# Fitting an antibody to a helical face of bovine oocyte-expressed protein homolog

How does an antibody cover a greasy surface without stranding the polar groups mixed into it? That is the problem posed by a mostly helical site on the oocyte-expressed protein homolog of Bos taurus. Its methionines, leucines and valines offer nonpolar packing, while nearby glutamines and charged side chains need either water or a bonding partner.

All structures and binding effects described here are computed, not measured.

Target sequence: MVDNAGDYEARGDRLLGFPLPSPRVRIRPWWFPAQELRNPLVFFLEAWLADLIFGPDRALVPEMEWMSQALLMVDAVDAGNLVEVTVFARPAVQRQVKSVLLSQASVHREQRARAEKMEQLEEFLKAQAPGPQVPQHPVA

Starting antibody Fv: VH: QVQLQESGPGLVKPSQTLSLTCSFSGFSLTSEKDNVGWIRQPSGKGLEWLAHIFDGDLYFYNPSLKSRLTISKDTSKNQVSLKITSVTAADTAVYFCAHDNSRIIPSDYWGQGTLVTVSS VL: DIQMTQSTSSLSASVGDRVTITCRASQSISGLLNWYQQKPGKAVKLLIYYASTLQSGVPSRFSGSGSGTDYTLTISSLQQEDFATYFCQQRYYFKSTFGQGTKLEIK

Predicted complex (target, then binder):
């Protein structure tokens, strides 16, 4: 099979004025339309979401690409605080892939926020328990 | 109130094409928030996801079955159709369609299912 | 592929019992796990999504917990209408994998 890496010239947008990483070359299926490489959709997620969504070492990305007939890049940016997600596909697929990934991100954010609120409540209830000592933490 | 109902042929001969229809109410596929999926359950076995269809002409298939599946919609009739080509006895199952709410609440409403038997 | 295993295919219990049904993933699924109830002649019903979030209209006696590879559905006080088959589902991206089901029967 012929690798069309030479036709793969998409570059990420500048982020906060920093130079973006060099384009990464992946083994691209020869059947992937070259026109779909020209106008990728780019968006960002918090870096802690990357393993939850894409798996460790991005292990789940190939299956996502195959199921959606898209190419995906997931790159660490902003000194590792964010990941840049780049979607190469026809525009309707780009939007739906982004919608799905943002929905998964929203679920993880909500679960984390609930866990943090529950922890705060438990600490508050411990601080209200009767005892011989003055509570060490302010009531949240 | 979201409702879905499957209809199908009941009996299909091996090597033929199985055609299923999901009729629904309480939502439309013109909304980004609403999707329809197909799931099947062979007798005494677990559930297997088949396909999803979204607003516009977006759809996704289970990769293990992708070459045999075709999903389509008729937005004016509030219907989704699934075709499975070259059926065998392994395709005998109860077939369900289900609603997803913006992929946030997966498969939150299901139809009652329709049995399809593949037999000579 | 991620496999979902419900090691118990059938479980007997009495009304009023606390029941726990387990589901194990072949690899970590980060809490992307749903629970469904299936009764003969009725539509499948979503109970719990994302491991622990109760679907609207589902009685509070149902709860979900777990993380990583191990997940549980708990019914705190079993009712007559709760005798059914329960399935876990891992849903990741577009792909969905279900457990084999656990049938909850009257003891």
């Amino acid at each position: 099979m012929v690798d069309n890496a030479g036709d793969y010239e998409a570059r990420g947008d500048r982020l906060l004025g920093f130079p973006l990483p060099s384009p990464r070359v992946r083994i691209r299926p020869w059947w992937f339309p070259a026109q779909e490489l020209r106008n990728p959709l780019v968006f960002f997620l918090e870096a802690w979401l990357a393993d939850l969504i894409f798996g460790p070492d991005r292990a789940l990305v190939p299956e996502m690409e195959w199921m959606s007939q898209a190419l995906l890049m997931v790159d660490a940016v902003d000194a590792g605080n964010l990941v840049e997600v780049t979607v190469f596909a026809r525009p309707a697929v780009q939007r739906q892939v982004k919608s799905v990934l943002l929905s998964q991100a929203s679920v993880h954010r909500e679960q984390r926020a609930r866990a943090e609120k529950m922890e705060q409540l438990e600490e508050f209830l411990k601080a209200q328990a009767p005892g011989p000592q003055v509570p060490q933490h302010p009531v949240a | 109130q979201v409702q879905l109902q499957e209809s199908g042929p009941g009996l299909v001969k091996p090597s033929q094409t199985l055609s299923l229809t999901c009729s629904f109410s309480g939502f439309s596929l013109t909304s980004e928030k609403d999707n329809v999926g197909w799931i099947r359950q062979p007798s005494g076995k677990g559930l297997e996801w088949l396909a999803h269809i979204f607003d516009g002409d977006l759809y996704f298939y289970n990769p293990s079955l992708k070459s045999r599946l075709t999903i389509s919609k008729d937005t004016s009739k509030n219907q989704v159709s699934l075709k499975i080509t070259s059926v065998t006895a392994a395709d005998t199952a109860v077939y369900f369609c289900a609603h997803d709410n913006s992929r946030i609440i997966p498969s939150d409403y299901w139809g009652q299912g329709t049995l399809v038997t593949v037999s000579s | 592929d991620i496999q979902m295993t419900q090691s118990t295919s059938s479980l007997s219990a009495s009304v009023g019992d606390r029941v726990t049904i387990t589901c194990r993933a072949s690899q970590s699924i980060s809490g992307l796990l749903n629970w469904y109830q299936q009764k003969p002649g009725k539509a499948v019903k979503l109970l719990i999504y994302y491991a622990s979030t109760l679907q609207s209209g589902v009685p509070s006696r149902f709860s979900g917990s777990g993380s990583g590879t191990d997940y549980t559905l708990t019914i705190s006080s079993l009712q007559q209408e709760d005798f059914a088959t329960y399935f876990c589902q891992q849903r990741y991206y577009f792909k969905s994998t279900f457990g084999q089901g656990t049938k909850l029967e009257i003891k």

Numbering runs sequentially along each chain, with no antibody scheme applied. Each variant is built on and compared with the baseline, the best design so far.

## Heavy-chain p.Phe54Tyr and p.Ser102Leu

Heavy-chain Phe54, in CDR-H2, rests on target Gln96, while Ser102, in CDR-H3, grazes target Ser103. What happens with tyrosine and leucine in their places?

Prediction: The modelled interaction probably gets weaker, and the baseline stays. No reliable pose emerges, so contacts cannot explain the result.

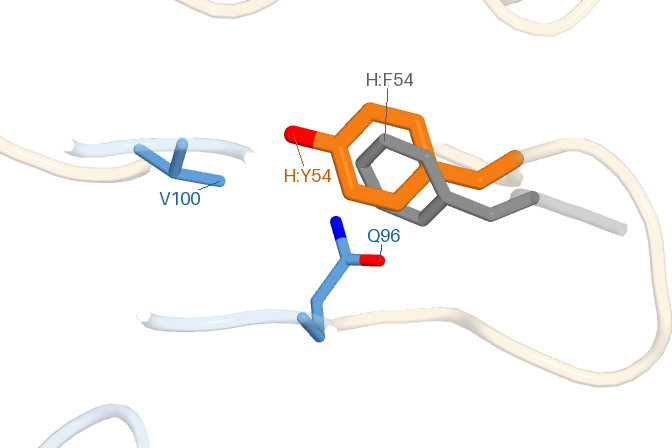
Heavy-chain p.Phe54Tyr beside target Gln96 and Val100, with the old side chain gray, the new one orange and target residues blue. Each close-up shows one of several predicted models, with close polar atoms joined by dashes; the text counts only contacts that most of the models share.

## Heavy-chain p.Phe60His and p.Ser102Asp, light-chain p.Leu32Phe and p.Tyr93Leu

Heavy-chain Phe60 covers target Met67 and Ser68, while heavy-chain Ser102 and light-chain Leu32 skim target Ser103 and Gln104, respectively. Light-chain Tyr93 hydrogen-bonds to target Ser68 amid Met64, Val97, Val100 and Leu101. How does replacing all four play out?

Prediction: Predicted binding is essentially unchanged, and the substitutions are not kept. The pose is too uncertain to show whether they are individually harmless or cancel out.

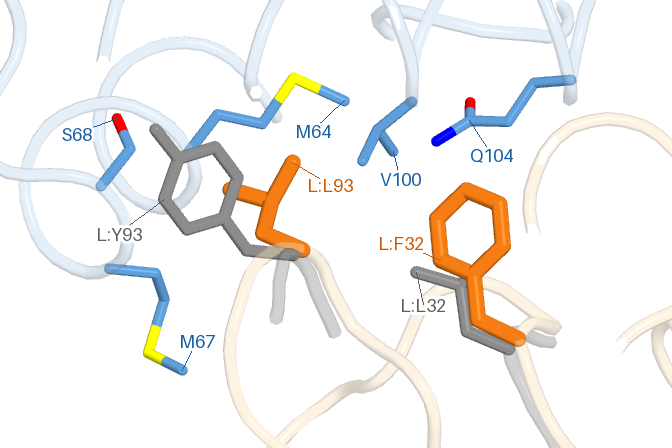
Light-chain p.Tyr93Leu and p.Leu32Phe near target Met64, Met67, Ser68, Val100 and Gln104, with the old binder overlaid on the new pose.

## Light-chain p.Phe94Gln

Light-chain Phe94, in CDR-L3, lies against target Val100. What does a polar amide do here?

Prediction: The calculation disfavors it, so phenylalanine stays. There is no dependable pose, but glutamine is plausibly a poorer partner for a nonpolar surface.

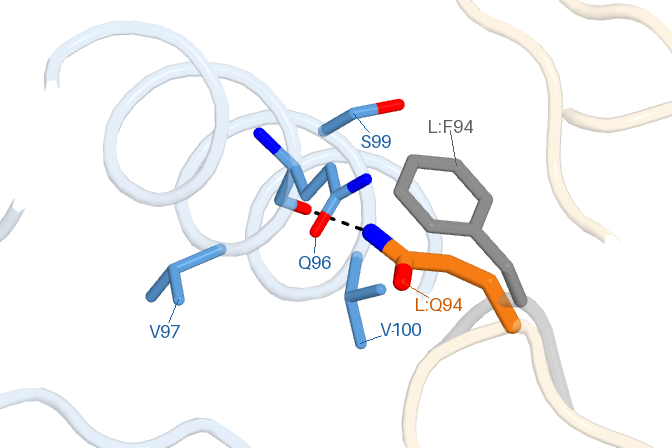
Light-chain p.Phe94Gln near target Gln96, Val97, Ser99 and Val100, with the old binder overlaid on the new pose.

## Heavy-chain p.Arg103Trp

Heavy-chain Arg103, in CDR-H3, also leans on target Val100. How does tryptophan compare?

Prediction: This substitution is predicted to stabilize the complex greatly, and it enters the baseline.

Trp103 still meets target Val100, and its broad, neutral ring probably suits valine better than a charged group that is costly to bury. Elsewhere, light-chain Ser30 and Tyr92 gain hydrogen bonds to the backbone of target Leu52, and heavy-chain Leu58 trades target Val93 for Ser68. Some light-chain packing on target Met64 and Val100 is lost.

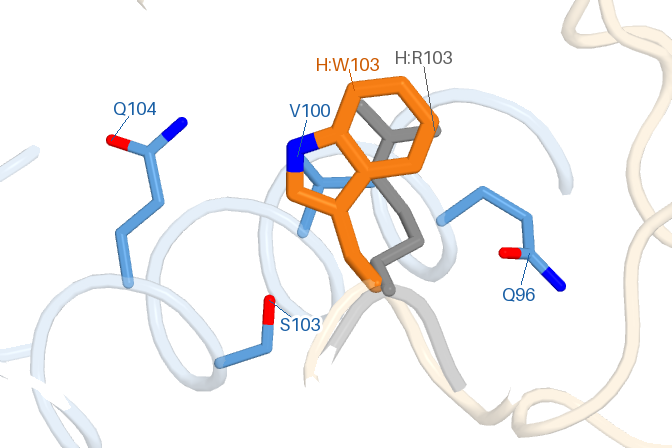
Heavy-chain p.Arg103Trp with target Gln96, Val100, Ser103 and Gln104.

## Heavy-chain p.Asp55Tyr

Heavy-chain Asp55, in CDR-H2, hydrogen-bonds through its backbone to target Gln96. What follows when this small acid becomes a large aromatic?

Prediction: Predicted binding is reduced, and Asp55 stays. Tyrosine rests against target Gln96 and heavy-chain Gly56 takes over the hydrogen bond, but heavy-chain Glu32 loses its salt bridge to target Arg95. Accommodating the ring may disturb this polar neighborhood.

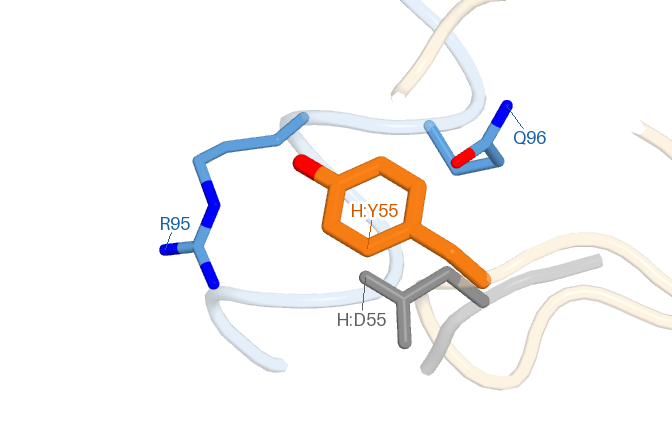
Heavy-chain p.Asp55Tyr with target Arg95 and Gln96.

## Heavy-chain p.Tyr59Lys, p.Phe60Leu and p.Ser102Leu, light-chain p.Lys95Arg

Heavy-chain Tyr59 brushes target Met67, its neighbor Phe60 covers target Met67 and Ser68, and heavy-chain Ser102 grazes target Ser103. Light-chain Lys95 forms a salt bridge with target Glu63 and also contacts Met67. What is the combined effect of changing them?

Prediction: The modelled interaction gets stronger, and all four substitutions carry forward.

Light-chain Arg95 keeps the salt bridge and the methionine contact, while the new heavy-chain residues touch the target only lightly. Light-chain Asp1 no longer sits near the like-charged target Glu63. Reduced repulsion may help, but no single substitution can take the credit.

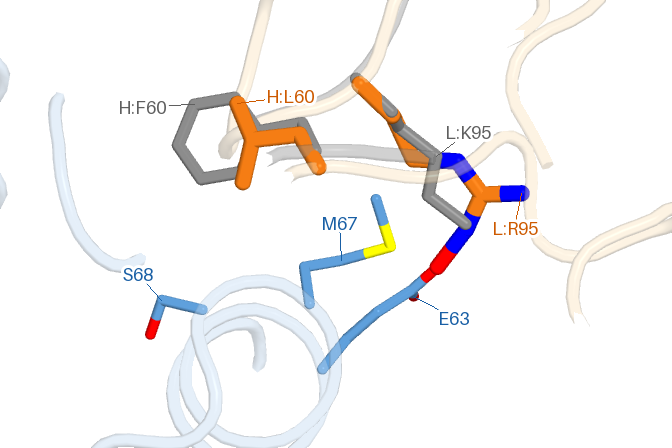
Light-chain p.Lys95Arg and heavy-chain p.Phe60Leu with target Glu63, Met67 and Ser68.

## Heavy-chain p.Phe54Tyr and light-chain p.Ser30Gln

Heavy-chain Phe54 now spans target Gln96 and Val100, and light-chain Ser30, in CDR-L1, hydrogen-bonds to the backbone of target Leu52. How do an added hydroxyl and a longer side chain fare?

Prediction: The pair is predicted to destabilize the complex and is dropped.

Tyrosine keeps the ring's partners, while glutamine lies against target Leu52 and His108 without the hydrogen bond. Heavy-chain Trp103 loses target Val100, and the heavy-chain Glu32 salt bridge breaks. These losses are a likely cause, though either substitution could be responsible.

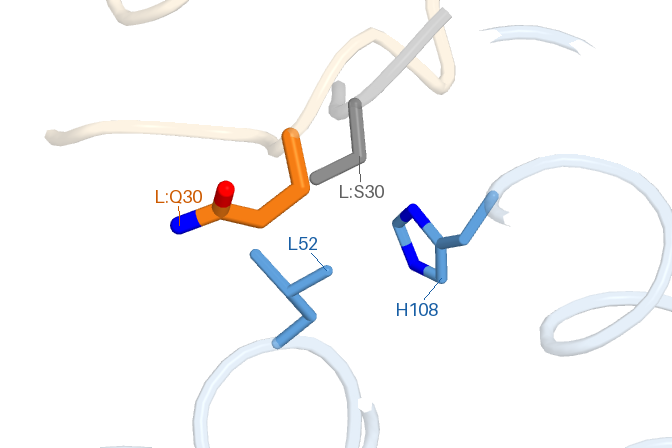
Light-chain p.Ser30Gln with target Leu52 and His108.

## Light-chain p.Ser30Asn and p.Tyr93Ile

Light-chain Ser30 bonds to the target Leu52 backbone, and light-chain Tyr93 now sits against target Leu60, Glu63 and Met64. What do asparagine and isoleucine bring?

Prediction: Predicted binding is improved, and both join the baseline.

Asparagine preserves the hydrogen bond and adds packing against target Leu52, while isoleucine retains tyrosine's partners. Being shorter than glutamine may let asparagine place its amide better, and isoleucine may fit more compactly, but their contributions cannot be separated.

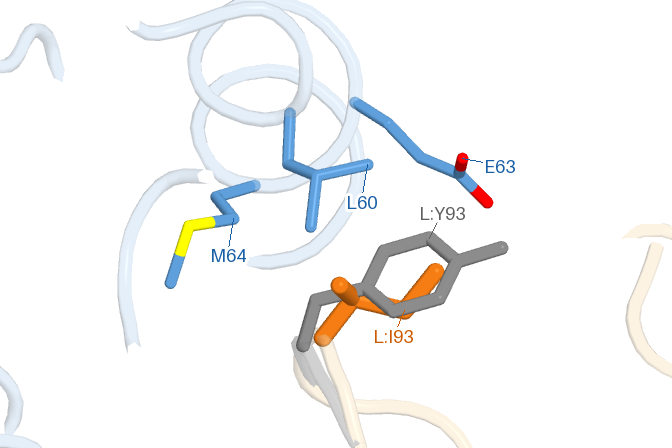
Light-chain p.Tyr93Ile with target Leu60, Glu63 and Met64.

## Heavy-chain p.Phe54Ile and p.Asp55Asn

Heavy-chain Phe54 contacts target Gln96 and Val100, and heavy-chain Asp55 hydrogen-bonds to that same glutamine. What if the ring becomes aliphatic and the acid neutral?

Prediction: This variant is disfavored by the calculation, and the baseline holds.

Isoleucine keeps both partners, but asparagine touches target Gln96 without a hydrogen bond. Heavy-chain Gly56 also loses its bond there, and heavy-chain Glu32 switches from target Arg95 to Gln96. A disrupted polar network is a plausible explanation.

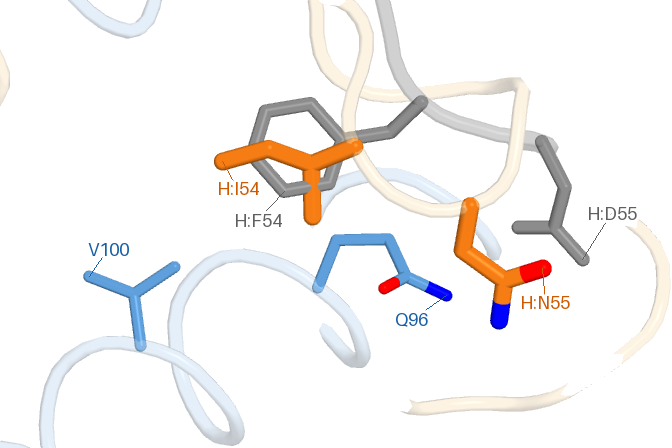
Heavy-chain p.Phe54Ile and p.Asp55Asn with target Gln96 and Val100.

## Heavy-chain p.Leu58Pro and light-chain p.Tyr92Val

Heavy-chain Leu58 nestles among target Ser68, Gln96 and Val97, its backbone bonding to the glutamine. Light-chain Tyr92 contacts target Leu60 and hydrogen-bonds to the target Leu52 backbone. How does the interface respond to proline and valine?

Prediction: The modelled interaction gets much weaker, so neither is kept.

The pose shifts, leaving proline against target Ala92, Val93 and Gln96, and valine with only glancing contacts. Proline has no backbone NH and valine lacks tyrosine's reach and hydroxyl, so both chains may lose an anchor.

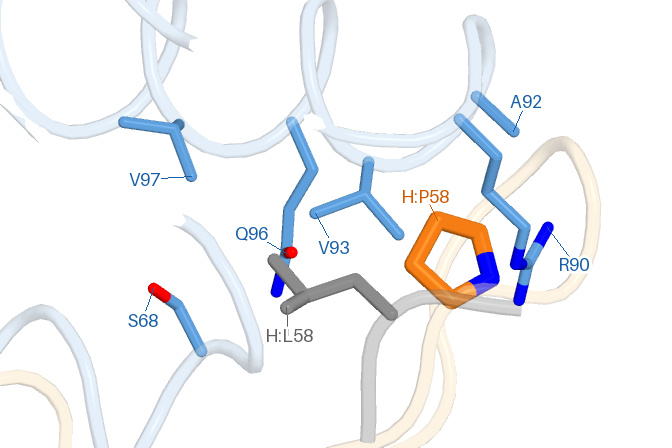
Heavy-chain p.Leu58Pro with target Ser68, Arg90, Ala92, Val93, Gln96 and Val97.

## Light-chain p.Arg95Phe

Light-chain Arg95 pairs with target Glu63 and lies along target Met67. What does an uncharged ring do instead?

Prediction: Predicted binding is about the same, and arginine stays.

Phenylalanine keeps the methionine contact but gives up the salt bridge. New links may compensate: heavy-chain Asp55 pairs with target Arg95, and light-chain Thr53 hydrogen-bonds to target Gln111.

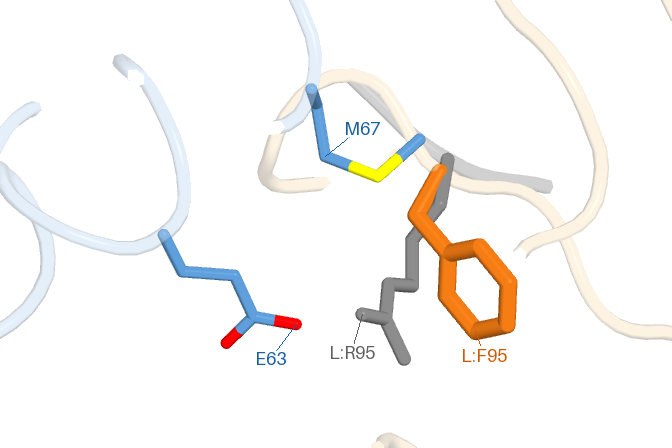
Light-chain p.Arg95Phe with target Glu63 and Met67.

## Heavy-chain p.Asp55Tyr and p.Leu60Asn

Heavy-chain Asp55 hydrogen-bonds to target Gln96, while heavy-chain Leu60 skims target Met67 and Ser68. Where do tyrosine and asparagine lead?

Prediction: Together they are predicted to destabilize the complex severely and are discarded.

The antibody shifts, with tyrosine finding no steady partner and asparagine only brushing target Met67 and Gln96. Heavy-chain Phe54, Gly56 and Leu58 all lose contacts, suggesting that CDR-H2 is unseated.

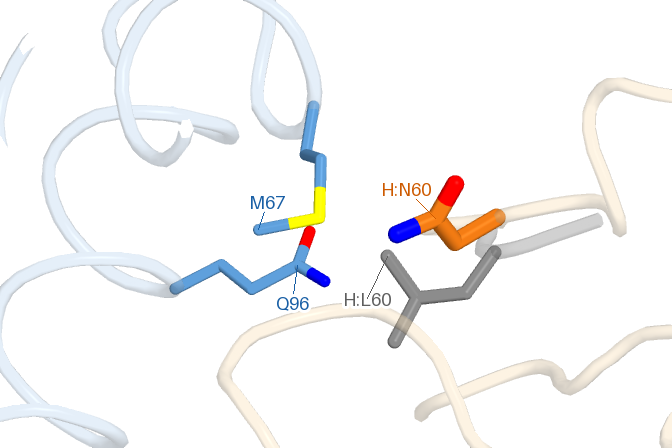
Heavy-chain p.Leu60Asn near target Met67 and Gln96, with the old binder overlaid on the new pose.

## Heavy-chain p.Leu60Phe

Heavy-chain Leu60 only just reaches target Met67 and Ser68. What comes of restoring the starting phenylalanine?

Prediction: The modelled interaction hardly changes, and leucine remains.

The ring sits more fully on both residues, heavy-chain Asp55 replaces Glu32 as the partner of target Arg95, and heavy-chain Gly56 loses its hydrogen bond. The gains and losses seem to balance.

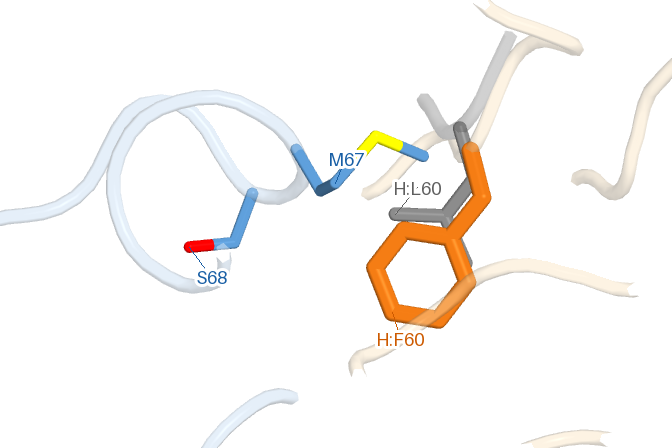
Heavy-chain p.Leu60Phe with target Met67 and Ser68.

## Heavy-chain p.Phe54Tyr and light-chain p.Tyr92Asn

Heavy-chain Phe54 covers target Gln96 and Val100, while light-chain Tyr92 bridges target Leu60 and the Leu52 backbone. What if one chain gains a tyrosine and the other gives one up?

Prediction: Predicted binding is sharply reduced, and the baseline stands.

In a shifted pose, the new tyrosine retains only target Val100, and asparagine merely grazes target Gln104. Asparagine is probably too short to replace the light-chain tyrosine, although the heavy-chain substitution may also contribute.

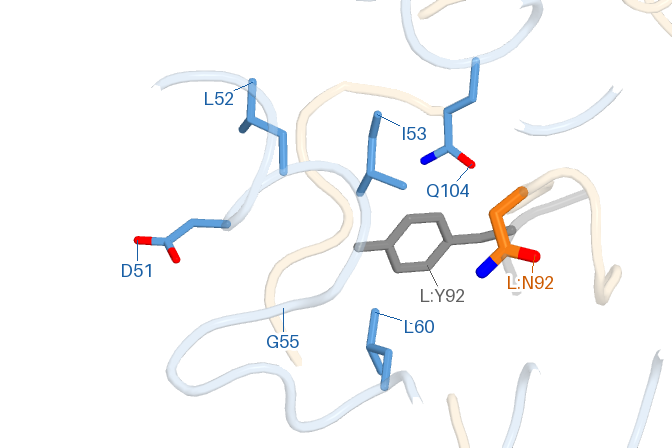
Light-chain p.Tyr92Asn with target Asp51, Leu52, Ile53, Gly55, Leu60 and Gln104.

## The resulting design

The best design overall combines heavy-chain p.Tyr59Lys, p.Phe60Leu, p.Ser102Leu and p.Arg103Trp with light-chain p.Ser30Asn, p.Tyr93Ile and p.Lys95Arg. Its predicted binding is far better than that of the start, and its interface is confidently modelled.

Final sequence: VH: QVQLQESGPGLVKPSQTLSLTCSFSGFSLTSEKDNVGWIRQPSGKGLEWLAHIFDGDLKLYNPSLKSRLTISKDTSKNQVSLKITSVTAADTAVYFCAHDNLWIIPSDYWGQGTLVTVSS VL: DIQMTQSTSSLSASVGDRVTITCRASQSINGLLNWYQQKPGKAVKLLIYYASTLQSGVPSRFSGSGSGTDYTLTISSLQQEDFATYFCQQRYIFRSTFGQGTKLEIK

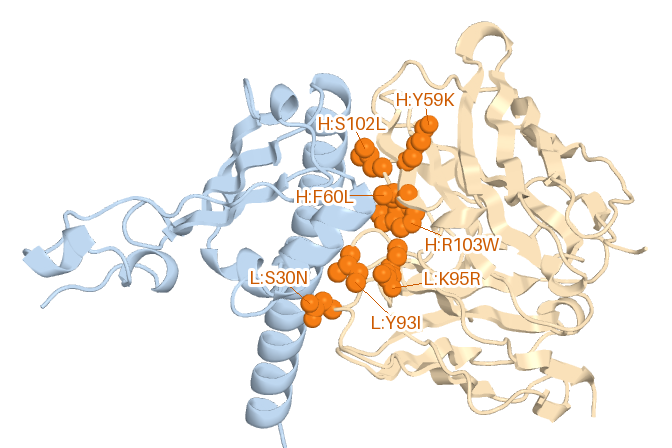
The final complex, with the target pale blue, the binder pale orange and side chains that differ from the start as orange spheres.

## What this target wants

The predictions favor large nonpolar side chains around target Val100. Single substitutions support tryptophan over arginine at heavy-chain 103, and phenylalanine over glutamine at light-chain 94, whose ring also reaches target Met64, Met67, Ser68 and Leu101 in the final model.

Around target Gln96 and Arg95, they favor packing from heavy-chain Phe54 and Leu58, backbone hydrogen bonds from CDR-H2, and the acidic heavy-chain Asp55 and Glu32. Near target Leu52 and Leu60, they favor light-chain Tyr92 and Asn30 as hydrogen-bond donors beside the nonpolar Ile93, though this evidence comes from combined substitutions.

There is latitude near target Met67, where heavy-chain 60 accepts leucine or phenylalanine and light-chain 95 accepts arginine or phenylalanine. The calculations argue against tyrosine at heavy-chain 55. Tyrosine or isoleucine at heavy-chain 54, proline at heavy-chain 58 and short side chains at light-chain 92 are never tested alone, but appear only in disfavored variants.